The target is a two-component response regulator from Clostridioides difficile.

Target sequence: MAFRVKAHLRRLSYFSDAQNESKNLNNNEEKIISFGPYILNESRAELIKDGKSIGLSAKELKILSLFAHNQNQIISKEKLWDKVWGEDYVGFDNTIMVHIRKIREKLEDNPSKPEYILTIKGLGYKLAVKED

Starting nanobody, numbered sequentially along the chain: QVQLVESGGGLVQPGGSLRLSCAASGFGSNIIMMSWVRQAPGEGFEWVSSISRDGTTYDGDSAKGRFTTSRDDAKNTLYLQMSNLQPEDTGVYYCATLRRRYRYELRVSWGQGTQVTVSS

Predicted starting complex, target first:
Amino acid sequence: MAFRVKAHLRRLSYFSDAQNESKNLNNNEEKIISFGPYILNESRAELIKDGKSIGLSAKELKILSLFAHNQNQIISKEKLWDKVWGEDYVGFDNTIMVHIRKIREKLEDNPSKPEYILTIKGLGYKLAVKED
Amino acid sequence: QVQLVESGGGLVQPGGSLRLSCAASGFGSNIIMMSWVRQAPGEGFEWVSSISRDGTTYDGDSAKGRFTTSRDDAKNTLYLQMSNLQPEDTGVYYCATLRRRYRYELRVSWGQGTQVTVSS
């Protein structure tokens, strides 16, 4: 798999946009996840796209982290709710849809025609990433 | 657990040279890439250079033609040879590593930095 070469190129982008401020280096280690051309920095709740950092809300981070750890797998609405909002399934389809829309606005080049966070009708959602 | 300690910084005149070192301890995990990143006073971070596991180097704009990045695997040490230093190269230079922990999970570890000051 050519994943290692492409991952190196994406990681060069990460270092170019590591921070605008010095303070975050006090934590000696940062947790990151790569998917497609993007990097998710879980330690700072930031999406890194084209060398630029985009801040994420707490729920956006949890949702995107769940997808990034389960790339190319369908995540049902019930599983998404359970993992992000907790055991009390009082959330509704509207709450999930609103957060998916907000993530698409940050992640997708065209949020109305998403290429990465896909709706799988009748089943749930998926972070679709080409595997090398 | 990787620990990174930079050294070799100091005061140098314009046109001068310095060799920075980054000693890695706890090295034995799956390190993908090691990098130099710098921060000038009051500014954000600027990527300087990287070296991958296979020895391939990648240079940022500031490093091209002046800085050489290398590794000594026997000593678990990353180096940055800097030449023709100018005042705009002044800043704190950090060593960073990228390693794989599990599946898609990666870790970036940072050293505490070494000061480089270029002035007459």

Every structure and binding outcome described here is a computational prediction, not a measurement.

## Mutant 1

The binder's R99, in CDR3, forms a salt bridge with target E29, while R53, in CDR2, has no steady partner. What does R53->S + R99->A do?

Result: The modelled interaction gets much weaker, with no reliable pose. The lost salt bridge is the likelier cause. The starting design remains the baseline.

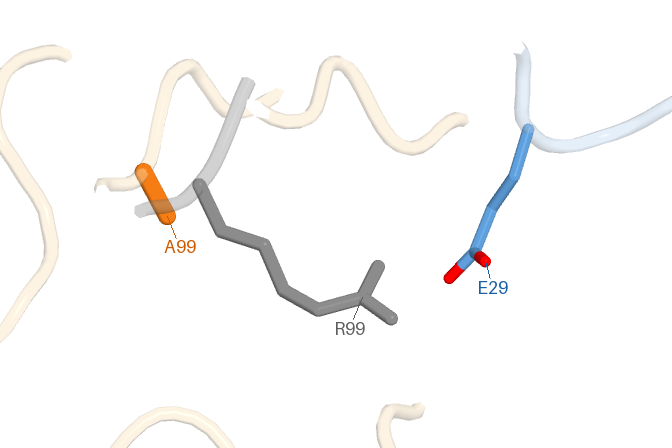
R99->A beside target E29, with the old side chain gray, the new one orange and the target blue. Throughout, dashed lines are the polar contacts of just the one model drawn; a bond that most other predictions lack is treated as absent in the text.

## Mutant 2

In CDR3, Y104 rests on target H69 and Q71, and L106 packs against target I32, their backbones hydrogen-bonded. How does Y104->V + L106->M fare?

Result: The modelled interaction is essentially unchanged, so the baseline stays. V104 touches target I33 instead, while M106 keeps leucine's contacts and adds target S34. Both positions seem to allow some variation.

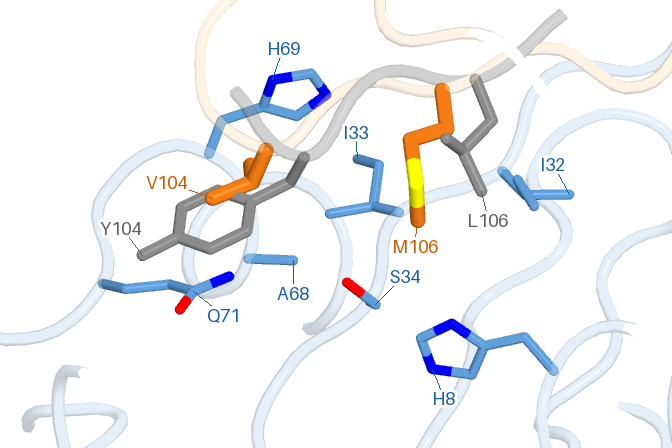
Y104->V + L106->M near target I32, I33, S34 and H69.

## Mutant 3

Neither S35 in CDR1 nor R103 in CDR3 touches the target consistently. Does S35->W + R103->T matter?

Result: Yes, the modelled interaction gets far weaker, and the binder cannot be placed with confidence. The old contacts do not explain this, though tryptophan may be too bulky here.

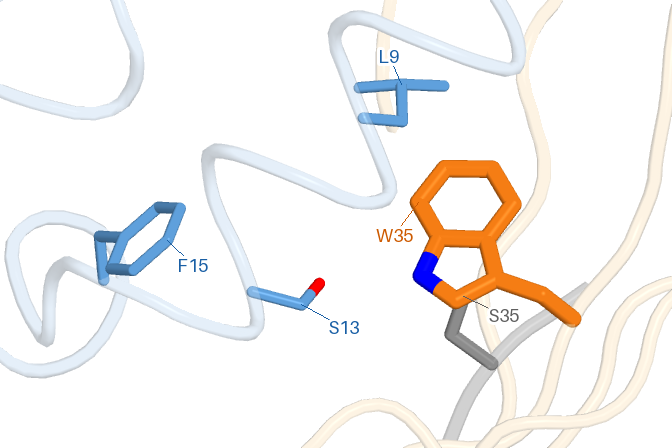
S35->W near target L9, S13 and F15.

## Mutant 4

Binder Y104 lies against target H69 and Q71, and binder R107 against target E29 and the like-charged K31. What follows from Y104->W + R107->H?

Result: The modelled interaction gets weaker, leaving no dependable pose. Histidine should ease repulsion from target K31, but may sacrifice attraction to E29; the larger ring at binder position 104 could also fit poorly.

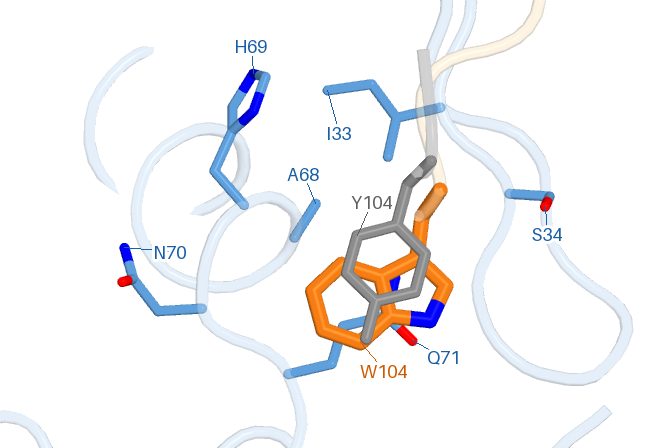
Y104->W near target I33, H69 and Q71.

## Mutant 5

Y104->F + R107->K keeps a ring beside target H69 and Q71 and a positive charge beside target E29 and K31. How do these conservative substitutions compare with the baseline?

Result: The modelled interaction becomes much weaker, and the pose is uncertain. Since valine was tolerated at binder position 104, suspicion falls on losing arginine's broad, flat tip, though that change is not isolated.

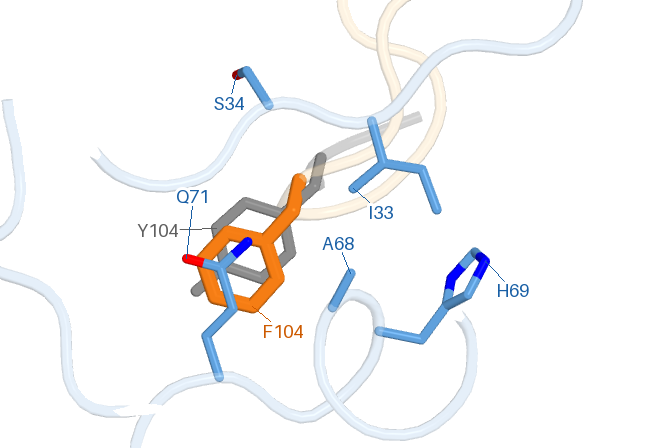
Y104->F near target I33, H69 and Q71.

## Mutant 6

S50 in CDR2 only grazes target L12, as L98 in CDR3 does target I32. What happens with S50->D + L98->A?

Result: The modelled interaction weakens, and no clear placement emerges. A charge beside a target leucine may be costly, or alanine may leave the binder's loop less supported.

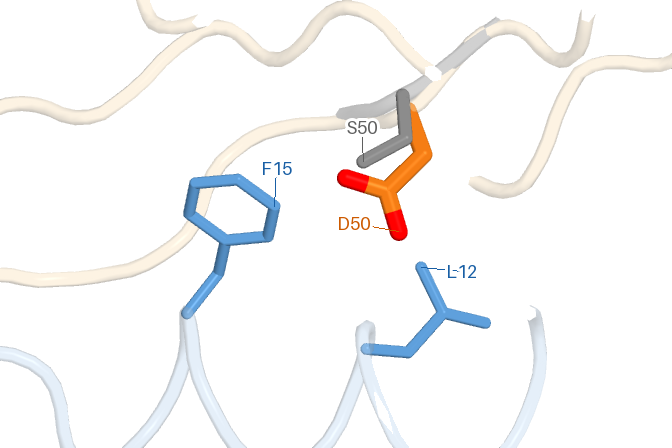
S50->D, overlaid on the baseline pose, near target L12 and F15.

## Mutant 7

In the binder, CDR1 residue M33 leans on target H8, L98 brushes target I32, and R103 has no regular partner. Where does M33->H + L98->W + R103->Q lead?

Result: To a far weaker modelled interaction, without a trustworthy pose. Rigid rings replacing more flexible side chains may crowd the interface.

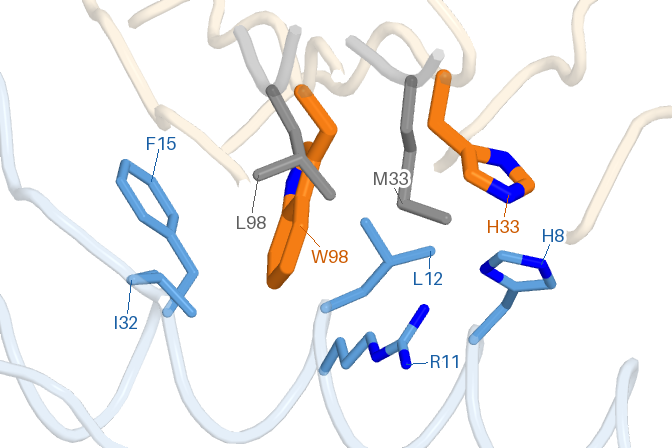
M33->H + L98->W near target H8, L12, F15 and I32.

## Mutant 8

CDR3 residues L106 and V108 both touch target I32, and their backbones bond to target I32 and E30, respectively. What comes of enlarging them with L106->Y + V108->L?

Result: The modelled interaction gets stronger, and this mutant becomes the baseline. The backbone bonds persist, Y106 stays against target I32, and L108 meets target L12 and E30. The pose shifts: binder W47 reaches target R10, binder Y104 pairs backbones with target S34, and binder W110 leaves target F15. The larger side chains probably fill the surface better while preserving the strand-like pairing.

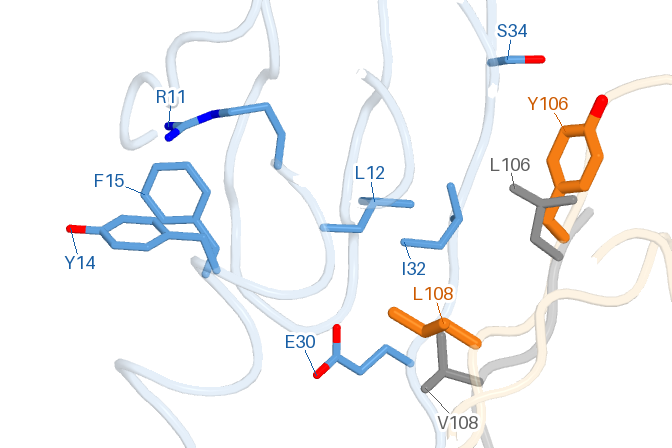
L106->Y + V108->L near target L12, E30 and I32.

## Mutant 9

Binder Y106 now holds target I32 through packing and backbone bonding, while binder R103 remains unengaged. What is the effect of R103->Y + Y106->H?

Result: The modelled interaction is much weaker, with no settled pose. The smaller, more polar histidine may cover the target isoleucine poorly, although the new tyrosine could share the blame.

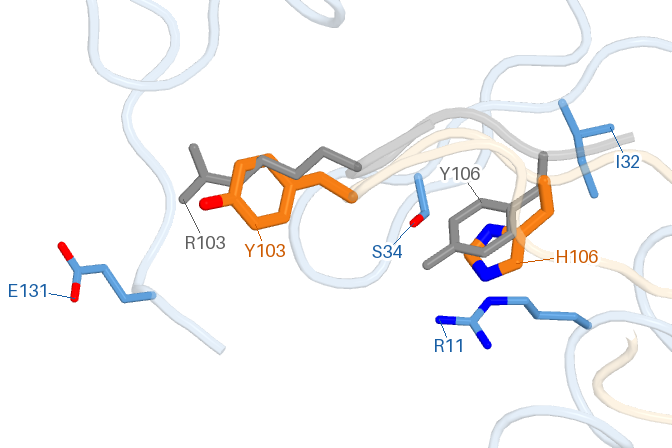
R103->Y + Y106->H near target I32, S34 and E131.

## Mutant 10

Y58 in CDR2 contacts target K6, and binder L108 sits against target L12 and E30, bonding to the latter's backbone. How does Y58->M + L108->E turn out?

Result: The modelled interaction weakens sharply, and the binder's position is unresolved. Glutamate plausibly suits neither a hydrophobic neighbor nor an acidic one.

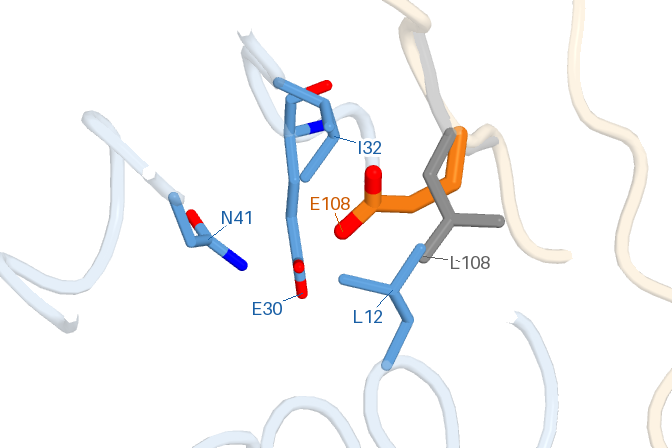
L108->E, overlaid on the baseline pose, near target L12, E30 and I32.

## Mutant 11

Within CDR3, R99 pairs with target E29, Y102 has no lasting contact, and Y106 lies on target I32. What if arginines are relocated by R99->L + Y102->R + Y106->R?

Result: The modelled interaction gets far weaker, with no convincing pose. Removing a salt bridge and putting charge on a hydrophobic patch could each contribute.

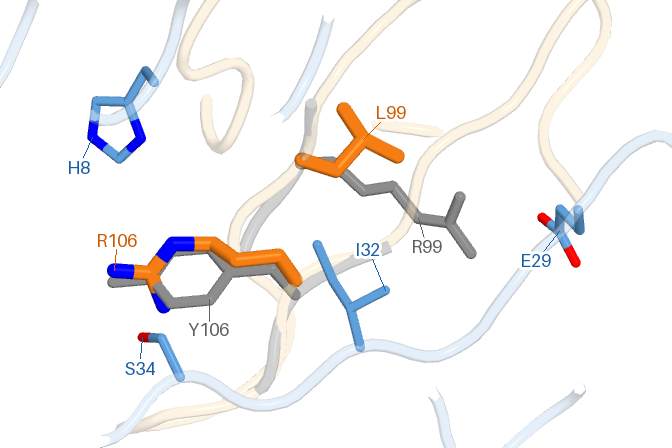
R99->L + Y106->R near target E29 and I32.

## Mutant 12

Binder Y106 covers target I32, and its neighbor R107 runs along target E29 and K31. What should we expect from Y106->M + R107->K?

Result: A much weaker modelled interaction, and an uncertain placement. Methionine was tolerated here in mutant 2, whereas lysine also featured in mutant 5's decline. That hints at a need for arginine, though losing the ring may matter too.

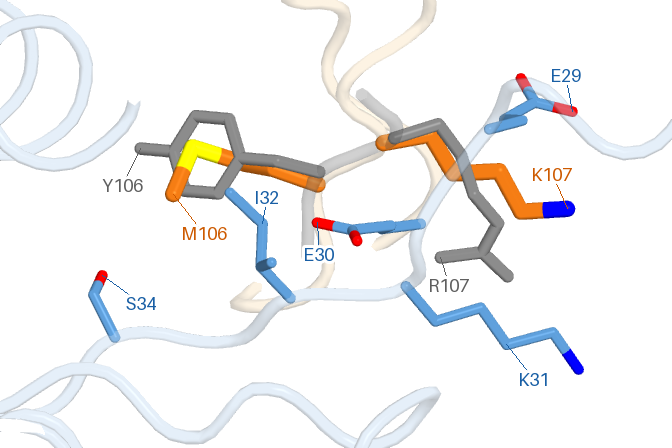
Y106->M + R107->K near target E29, K31 and I32.

## Mutant 13

Binder M33 now touches target V5 and L9. Binder Y104 rests on target Q71 and hydrogen-bonds to the backbones of target S34 and H69. What does M33->E + Y104->N bring?

Result: The modelled interaction grows stronger, and both substitutions join the baseline. E33 forms a salt bridge with target R10 and lies against K6 and L9, while N104 keeps only the backbone bond to target S34. As the pose shifts, binder I32 and L98 reach target K6, and binder Y58 reaches target R10. An acid facing this basic helix plausibly helps, though its share cannot be separated from asparagine's.

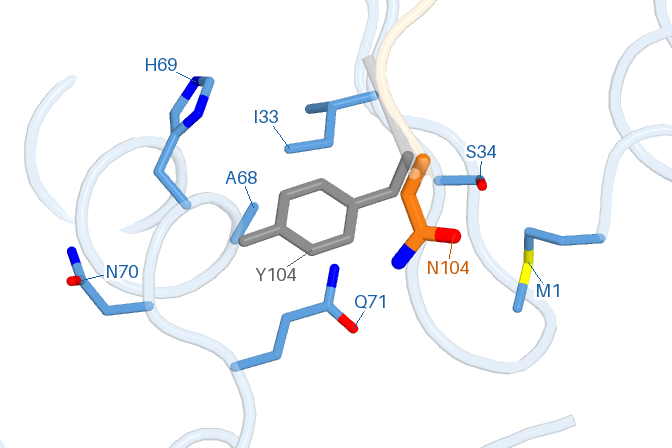
Y104->N near target S34, H69 and Q71.

## Mutant 14

Besides holding target I32, binder Y106 now touches target A2 and V5 and hydrogen-bonds to A2's backbone. Binder R107 still lines target E29 and K31. How does this baseline take Y106->R + R107->K?

Result: The modelled interaction becomes far weaker, and no pose is reliable. Arginine probably cannot reproduce the ring's fit among nonpolar residues, and lysine is again suspect.

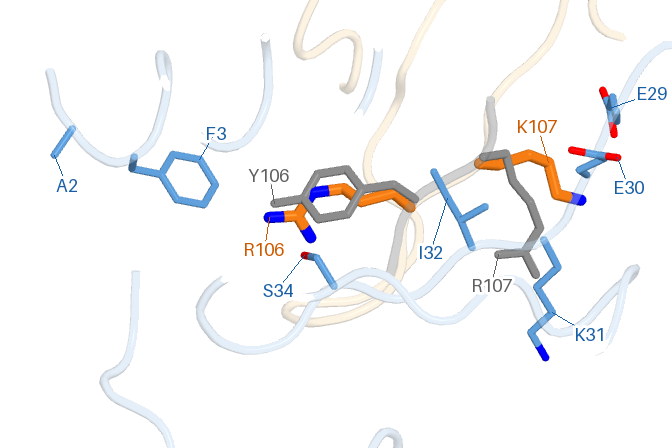
Y106->R + R107->K near target A2, E29, K31 and I32.

## Mutant 15

The binder's I32, in CDR1, touches target K6, and its R101, in CDR3, has no stable contact. Binder L108 nestles among target L9, Y14, E30 and I32. What about I32->L + R101->V + L108->Y?

Result: The modelled interaction gets stronger, making this the baseline. Y108 lies on target L9 and Y14 and retains the backbone bond to E30. L32 only skims target A2 and K6, and V101 stays unengaged. Binder L98 replaces binder S35 against target L9, and binder W110 trades a hydrogen bond to target E30 for packing on E29 and E30. Aromatic packing by Y108 is a plausible but unisolated cause.

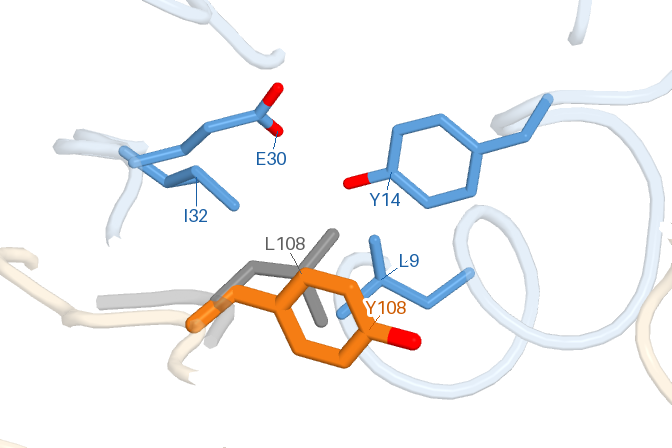
L108->Y near target L9, Y14, E30 and I32.

## Mutant 16

Binder Y106 contacts target A2, V5 and I32, and binder Y108 contacts target L9, Y14 and E30. M34 in CDR1 has no steady partner. What does M34->K + Y106->V + Y108->L change?

Result: The modelled interaction gets much weaker, although backbone pairing survives. V106 loses target A2, and L108 exchanges target Y14 for I32. Binder S109 loses its hydrogen bond to target E29, while binder N104 gains target M1 and Q71. The rings may supply packing that smaller residues cannot, and lysine at the usually buried position 34 could disturb the nanobody's core.

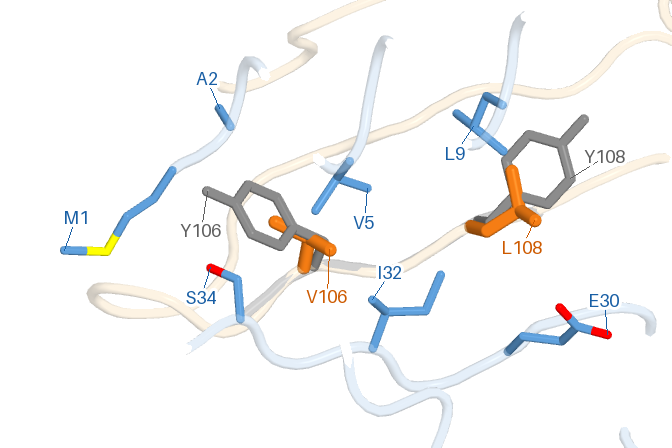
Y106->V + Y108->L near target A2, V5, L9 and I32.

## Mutant 17

In the binder, L32 skims target A2 and K6, R99 bridges to target E29, and R107 lines target E29 and K31. What is the outcome of L32->N + R99->I + R107->S?

Result: The modelled interaction is far weaker. N32 remains peripheral, I99 finds no partner, and S107 hydrogen-bonds to target E29 but loses K31. Binder Y106 stops packing against target I32, and binder S109 loses its bond to target E29. Stripping both arginines from around that glutamate is the likely cost.

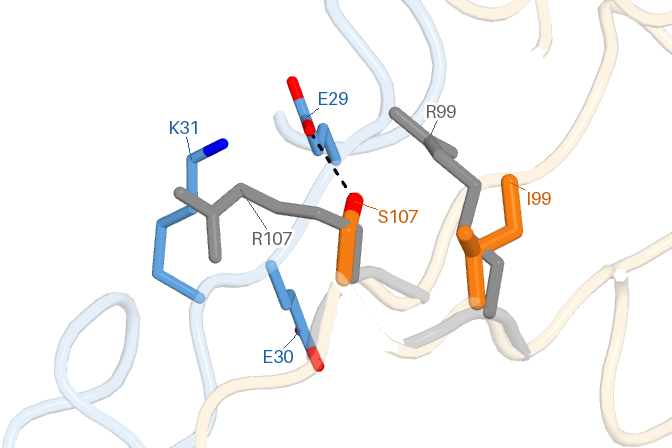
R99->I + R107->S near target E29, E30 and K31.

## What the target wants

The best design is mutant 15, whose modelled interaction is far stronger than the starting design's. It carries I32->L + M33->E + R101->V + Y104->N + L106->Y + V108->Y.

Final sequence: QVQLVESGGGLVQPGGSLRLSCAASGFGSNILEMSWVRQAPGEGFEWVSSISRDGTTYDGDSAKGRFTTSRDDAKNTLYLQMSNLQPEDTGVYYCATLRRVYRNEYRYSWGQGTQVTVSS

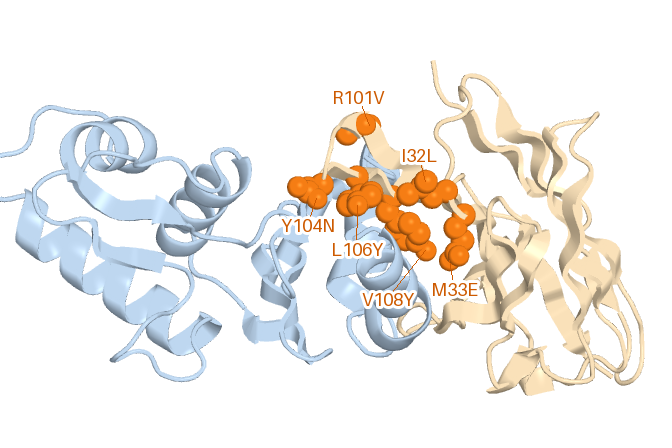
The final complex, with the target pale blue, the binder pale orange and the substituted side chains as orange spheres.

The predictions favor a binder that runs alongside a target strand, with binder N104, Y106, Y108 and W110 pairing backbones with target S34, I32, E30 and N28, respectively. Tyrosine suits binder position 106, against target A2, V5 and I32, and position 108, against target L9 and Y14. Position 104 appears not to need a ring.

They also favor complementary charges: glutamate at binder position 33 for target R10, and arginines at 99 and 107 beside target E29. Framework residues F45 and W47 add aromatic packing on target Y14 and R10.

Because substitutions always came in groups, each preference is an inference. With that caution, the predictions argue against replacing binder R99, replacing R107 even with lysine, putting charge at 106 or 108, or adding bulky rings at 35 or 98.